# Designing a minibinder for an LRR domain protein

The target, an At1g61320/AtMIF1 LRR domain-containing protein from Paniceae: MLTLQFPSRLQVSRVLQHSEKFAGLKEMTLCILTYWKRRIRFVALVLKAAPLVETLKLKVQGYLRQKELNIRWPQNFTATSLRTFSIEGFGGESELVQLFFFLLRRSPVLKTLIIDTARVKYLRLGEWEIKRSEYAMRRNFAREVAQTRLAPNVPSAVKPSIM

The starting minibinder, 73 residues long: MSENEVEIYYQSGSKLRKLVFKNPEELAKGSLIIKFKNDGKVKWILLILASGRIYEITEESADKILKIVSKLQ

Computed backbone of the complex, before any changes:
């Protein structure tokens, strides 16, 4: 059995806050490789470091069996430029639902929300395969979560798409 | 190169430099890859290690890491 040790403290937020590479960025794709439940709060940290980002595409290697986490989201955060949020690999996990509500509350200019339940699996050269027919029953559950938990809370100014 | 190693190339100033990881599964599980685009084109790809170290890596290097991740499920 392979046991993974995670450092007790990540200094990612400290480095991201001081990086000039993020300050002018308008479009970002985040591909979270492993342990995305523990790392999903990094979405907020990255957006805080990149205040001009208008389009965020999140890709998770989803449908993982892991215990649910109650994420401590940053206070006093606004994604002032975020117009489009896309998530691929939405499996209905509560951590993704938490992220959704966090972004909705903190993104005053959001116009487009794309929720894709297709399983994301690596294919080639930084691109992820979207498996649209795989996991059909689990995808139906994930769509029901999005339609019953998320869509009713989307403001009228936001155009949702659930796939 | 050994089957237990992966070589990653990163930008250091104007030069590409090499990192060698002797445990590629630990690298894949402990890292985060961020792709940054402007105008629909990839501008850079960042590898963020669990330690917090950040490297601007090549697309080929990112592909190696992502292939390892796909084998782990």
């Amino acid at each position: 059995m392979l046991t993974l040790q995670f450092p007790s403290r990540l200094q990612v937020s400290r480095v991201l806050q001081h990086s000039e590479k993020f300050a002018g960025l308008k479009e970002m794709t985040l591909c979270i490789l492993t342990y995305w439940k523990r790392r999903i709060r990094f979405v907020a940290l990255v957006l805080k470091a990149a205040p001009l980002v208008e389009t965020l595409k999140l890709k998770v290697q989803g449908y993982l069996r892991q215990k649910e986490l109650n994420i401590r989201w940053p206070q006093n955060f606004t994604a002032t430029s975020l117009r489009t949020f896309s998530i691929e690999g939405f499996g209905g996990e509560s951590e993704l639902v938490q992220l959704f509500f966090f972004l909705l509350r903190r993104s005053p200019v959001l116009k487009t929300l794309i929720i894709d339940t297709a399983r994301v699996k690596y294919l080639r050269l930084g691109e992820w395969e979207i498996k649209r027919s795989e996991y059909a029953m689990r995808r139906n559950f994930a769509r029901e979560v999005a339609q019953t938990r998320l869509a009713p809370n989307v403001p009228s100014a936001v155009k949702p798409s659930i796939m | 190169m050994s089957e237990n190693e992966v070589e990653i190339y990163y930008q250091s100033g104007s030069k590409l430099r090499k990192l060698v990881f002797k445990n590629p599964e630990e690298l894949a599980k402990g890292s985060l890859i961020i792709k940054f685009k402007n105008d629909g084109k990839v501008k850079w790809i960042l590898l963020i290690l669990a330690s917090g170290r950040i490297y601007e890596i090549t697309e080929e290097s990112a592909d190696k890491i992502l292939k390892i991740v796909s084998k782990l499920q």

The site on the target includes a strand running from E27 to C31, its flanking loops, nearby helices carrying V12, R39 and F42, and a segment around Y122. All structures and binding outcomes here are computed predictions, not laboratory measurements.

Each step mutates the current lead, the best binder so far, and is compared with it. The first lead is the starting design, which has no reliable placement on the target.

## The binder's third strand and its surroundings

Step 1, G30A/I34T/F36Y, is expected to make little difference. Adding a methyl group in a loop and hydroxyl groups on the third strand leaves the binder's placement uncertain, and the starting design stays.

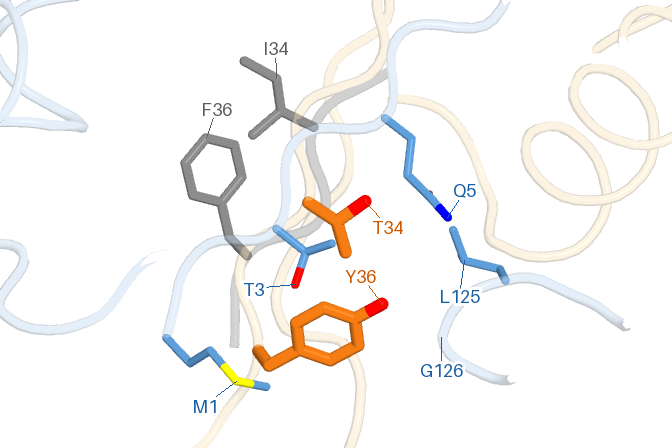
F36Y and I34T near target M1, T3, Q5, L125 and G126, with the old binder overlaid on the new pose, old side chains gray, new ones orange and target residues blue. These views use one predicted model apiece and draw its polar contacts as dashes; some don't hold up in repeat predictions, and the text doesn't count them.

Step 2 tries I34L/K37L/E56R, which is expected to hurt. The set removes one charge and reverses another, but neither design docks convincingly, so no contacts explain the result.

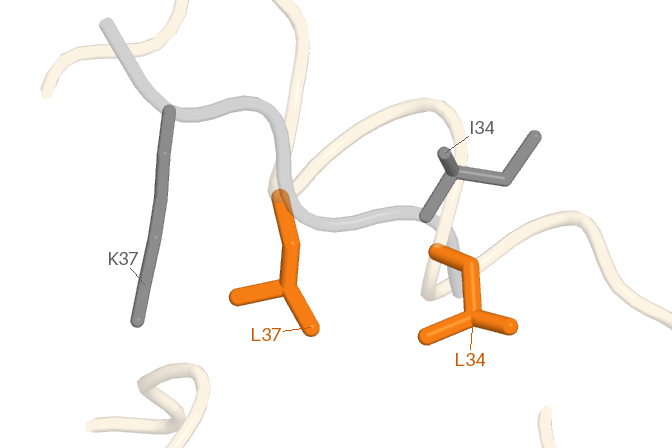
K37L and I34L, with the old binder superimposed on the new pose.

In step 3, F36L/L66F/S70T is expected to hurt. The third strand loses an aromatic ring and the second helix gains one, still with no dependable interface to interpret.

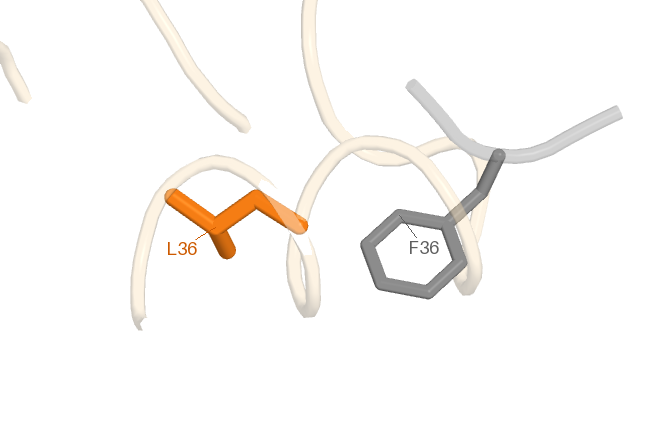
F36L, with the old binder overlaid on the new pose.

G30N, alone in step 4, is expected to hurt as well. The loop may benefit from glycine's flexibility, but without a settled pose that is a guess. The starting design remains the current lead.

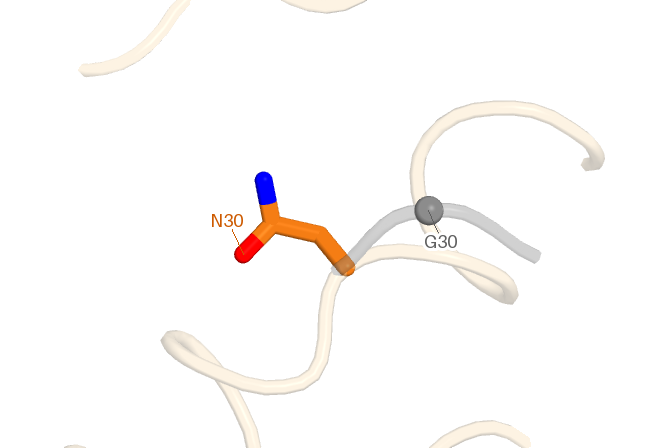
G30N, with the earlier binder aligned to the new pose.

Step 5 introduces L32I/A50S/V69A and is expected to help greatly. The binder now has a credible pose. Its I32 rests against target I32, R39 and F42, its A69 meets target L33, and its S50 grazes target Q5, F6 and P7. Beta-branched isoleucine suits a strand, and a small alanine may let the helix approach, but no single mutation can take the credit. All three carry forward.

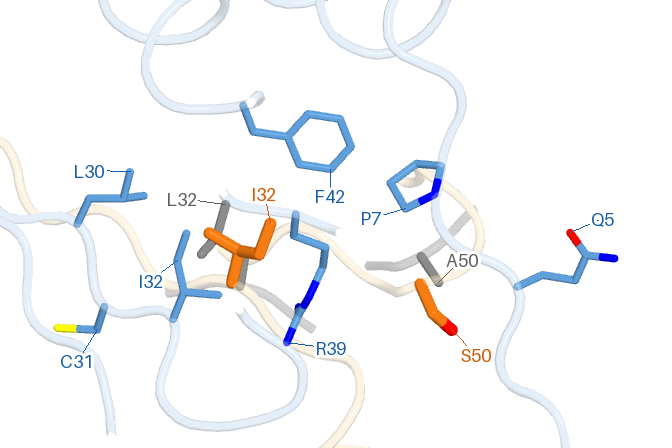
L32I and A50S with target Q5, P7, L30, C31, I32, R39 and F42.

## The binder's sheet and the target's strand and helices

Step 6, I45F, is expected to help. On the binder's fourth strand, I45 has no consistent partner, whereas F45 lies against target K21 and F22. The larger ring plausibly reaches surface that isoleucine cannot.

The pose also shifts. Binder I34 gains target F22, L49 gains target R39, and the A28 backbone hydrogen-bonds to that arginine. Binder I32 leaves target R39 and F42, and K29 loses its backbone bond to target T34. F45 joins the current lead.

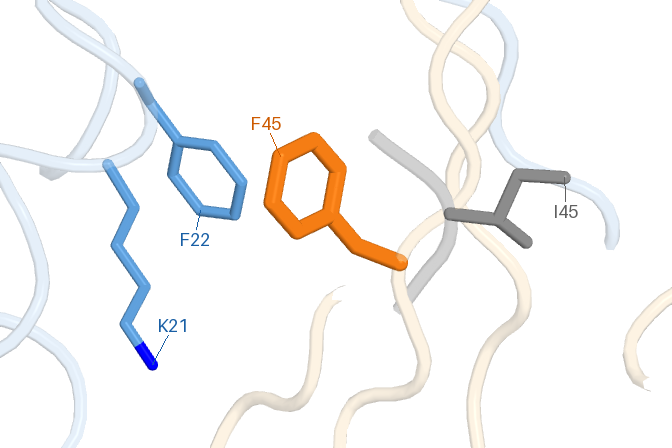
I45F beside target K21 and F22.

For step 7, I33V/S70A/Q73N, the expected effect is about neutral. Binder I33 has a backbone hydrogen bond with target C31, while V33 only brushes that strand. Binder F45 gains target L25, perhaps compensating, and positions 70 and 73 make only glancing contacts before and after. The current lead stands.

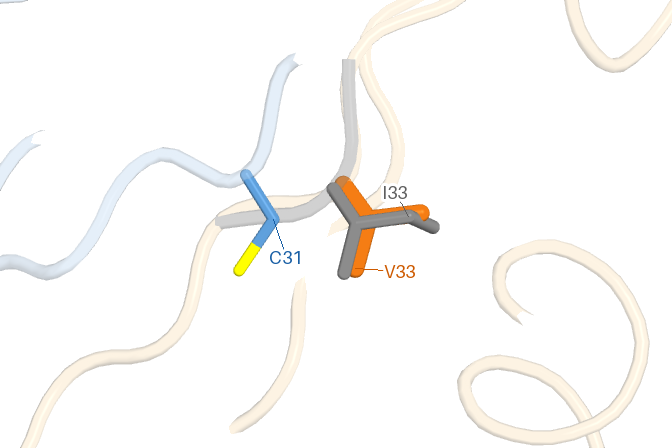
I33V next to target C31.

Step 8 makes K37P, a mutation expected to hurt. Binder K37 lies against target E27 and pairs with it backbone to backbone; P37 does neither, although binder I32 gains target L30. Proline lacks an amide hydrogen and fits strands poorly, so it probably disrupts this end of the pairing. Lysine stays.

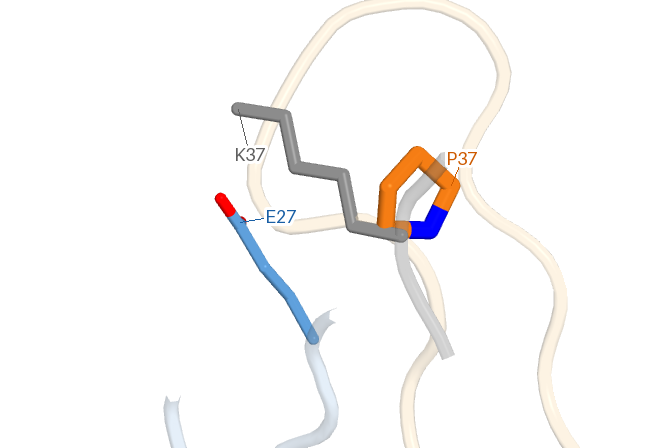
K37P opposite target E27.

In step 9, K29S/F36V/G52A is expected to help. Binder F36 contacts only target L25, but the smaller V36 nestles among target F22, L25 and M28. Where G52 skims the target, A52 sits against target Q11 and V12. Binder S29 gives up lysine's contact with target Y35 but keeps the backbone bond to target R39.

Elsewhere, binder S70 gains a hydrogen bond to the target Y122 backbone, and I34 loses target M28. A closer nonpolar fit may explain the gain, though the contributions cannot be separated. All three enter the current lead.

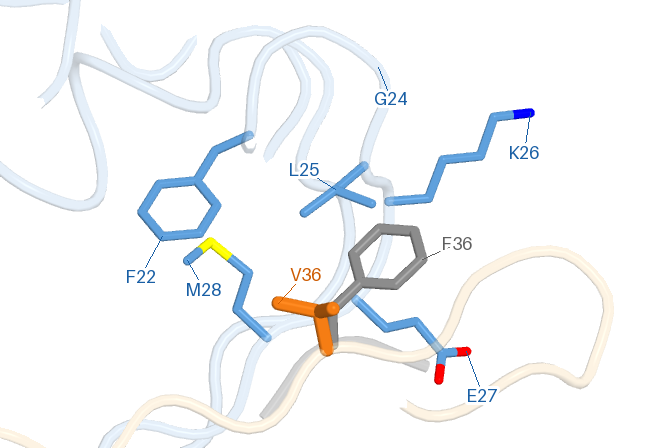
F36V with target F22 and G24 through M28.

## Around target R39 and F42

Step 10, L47N/S70G/Q73R, is expected to hurt badly. Binder L47 covers target V12 and L16, whereas N47 contacts target F42 instead. G70 loses the serine's bond to target Y122, and R73 finds no stable partner. Binder residues 29, 30 and 32 gain contacts, but I34 loses target V46 and L49 loses target F42. A polar amide among hydrophobic groups and a glycine in a helix are both plausible costs. The set is dropped.

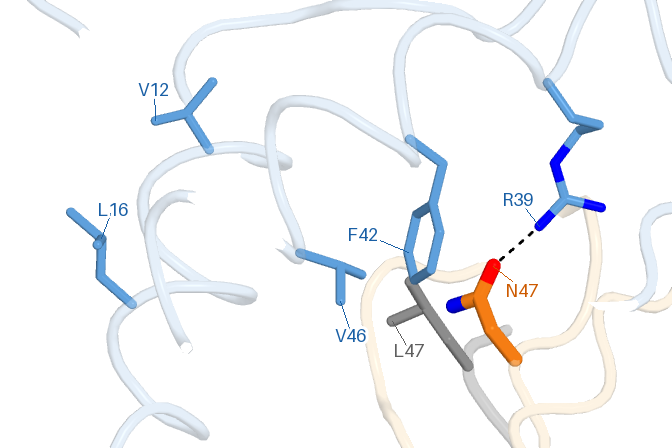
L47N with target V12, L16, R39, F42 and V46.

S31N, in step 11, is expected to hurt. Both binder residues hydrogen-bond to target R39 through the backbone, so the contacts leave the difference unexplained. Serine stays.

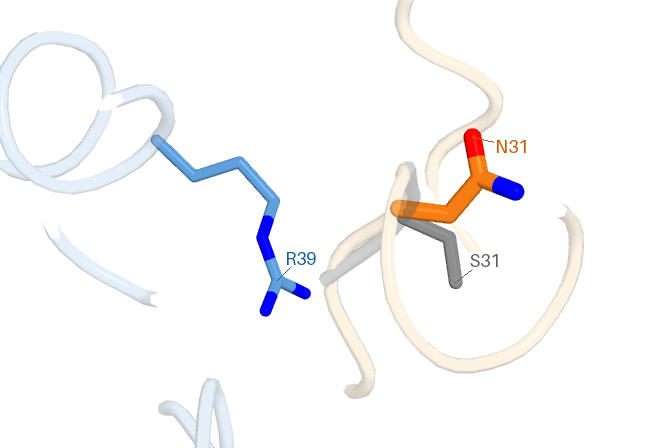
S31N beside target R39.

Step 12 combines A28Q/I32L/L49I and is expected to hurt severely. Binder Q28 keeps the backbone bond to target R39 and adds target L33. Binder L32 still meets target I32, and I49 still meets target R39 and F42. Other contacts appear, while binder L72 loses target T34. These changes hardly explain so large a penalty. Side-chain branching may matter, which would fit step 5, but neither step isolates position 32. The current lead is unchanged.

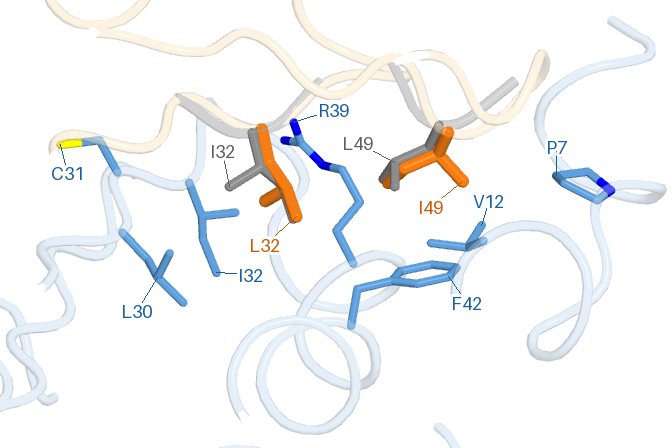
L49I and I32L with target P7, V12, L30, C31, I32, R39 and F42.

## The binder's second helix and target Y122

In step 13, S31V/I33V/L66F is expected to hurt. The new valines preserve the backbone bonds to target R39 and C31. Binder F66 keeps leucine's partners, target C31, L33 and Y122, and adds target W128. However, binder K67, S70 and L72 lose their respective contacts with target R124, Y122 and T34. The bulkier ring may nudge the helix out of place. None of the mutations is kept.

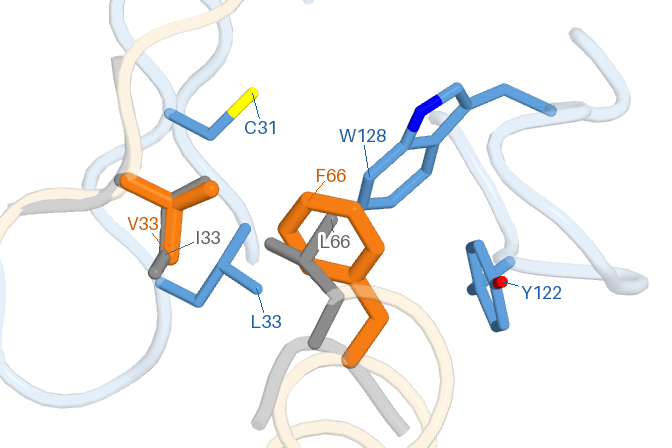
L66F and I33V with target C31, L33, Y122 and W128.

Step 14 brings K35Q/L66Q/A69H, which is expected to hurt. Binder Q35 maintains backbone pairing with target T29. Q66 holds target Y122 and reaches W128 but abandons C31 and L33. Binder H69 keeps target L33 and adds hydrogen bonds to target T34. Contacts also rearrange farther away, with binder V36 losing target M28 and A52 losing target Q11. The new polar bonds may not repay the lost nonpolar packing, and the current lead stands.

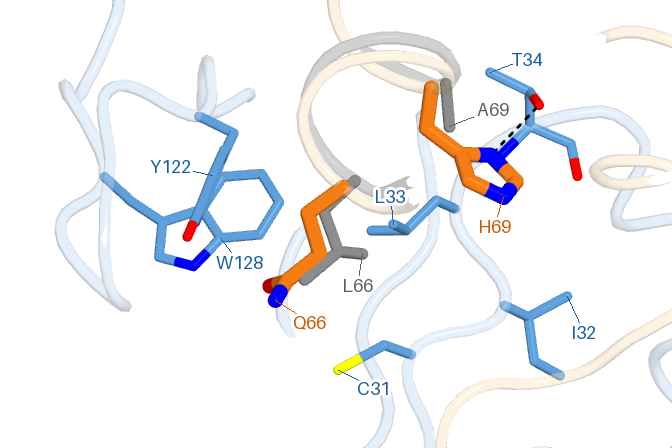
L66Q and A69H with target C31 through T34, Y122 and W128.

## The middle of the paired strands

Step 15, I32V/I33F/I34M, is expected to hurt considerably. Binder V32 still touches target I32, and F33 adds packing to its backbone bond with target C31. M34 retains target F22 and L30 but loses V46. Binder A28 and S31 also lose their backbone bonds to target R39, although S29 gains one to target T34. The run of isoleucines may hold the strand in a shape that supports the neighboring bonds. It is retained.

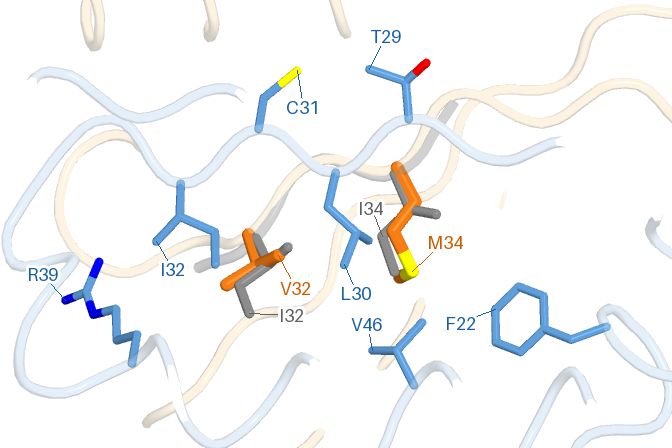
I34M and I32V with target F22, T29 through I32, R39 and V46.

With I33L/K35F/K67E, step 16 is expected to hurt a great deal. Backbone pairing with target C31 and T29 survives, and binder F35 adds packing against T29. Binder K67 lies along target Y122 and R124, but E67 has no lasting contact, despite a charge that might attract arginine. Lysine's long aliphatic stem may be what fits here. New contacts form at target T34 and Y35, while binder I32, I34 and V36 each lose a hydrophobic partner, so the cause may be shared. The set is discarded.

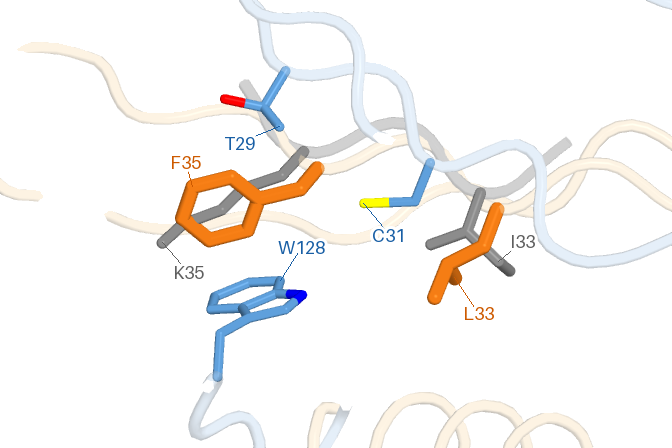
K35F and I33L with target T29, C31 and W128.

Step 17 makes I34G/K35M/L49M and is expected to hurt. Binder I34 fills the space among target F22, L30 and V46, whereas G34 merely brushes target T29 and L30. Both methionines keep their predecessors' contacts, and M35 adds packing on target T29. Removing the side chain at 34 is a likely cost, which gains elsewhere, including a salt bridge from binder E56 to target K21, apparently fail to offset. The current lead stays.

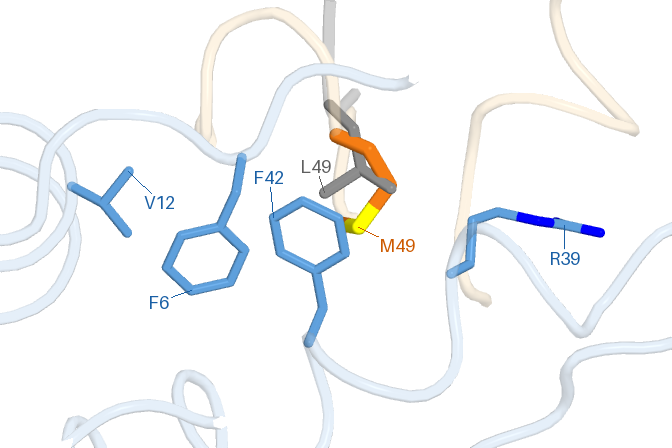
L49M with target F6, V12, R39 and F42.

## The whole interface

The best design is the lead from step 9, carrying K29S/L32I/F36V/I45F/A50S/G52A/V69A. It is predicted to bind far better than the start, through a confidently modelled interface.

Its sequence: MSENEVEIYYQSGSKLRKLVFKNPEELASGSIIIKVKNDGKVKWFLLILSSARIYEITEESADKILKIASKLQ

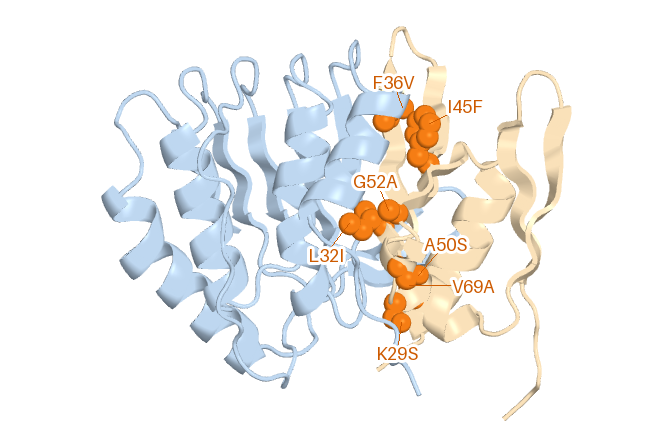
The final complex, with the target pale blue, the binder pale orange and side chains that differ from the start as orange spheres.

The predictions favor a binder that pairs with the target's strand, joining the backbones of binder 33, 35 and 37 to target C31, T29 and E27. Between these positions, beta-branched I32, I34 and V36 supply hydrophobic packing. An aromatic ring at binder 45 against target K21 and F22 is the only gain traced to a single mutation. Leucines at 47 and 49 and alanine at 52 cover the target's helices, while the backbones of binder 28, 29 and 31 engage target R39, with serine preferred at 31.

On the binder's second helix, the favored combination is L66 and a small A69 against target L33, with D63, K67 and S70 around target Y122.

The predictions disfavor proline at 37 and asparagine at 31. With less certainty, since the mutations come in groups, they also disfavor polar residues at 47 or 66, a ring at 66, glutamate at 67, and replacing isoleucine at 32 or 34. Designs that add contacts while disturbing this packing are expected to bind less well.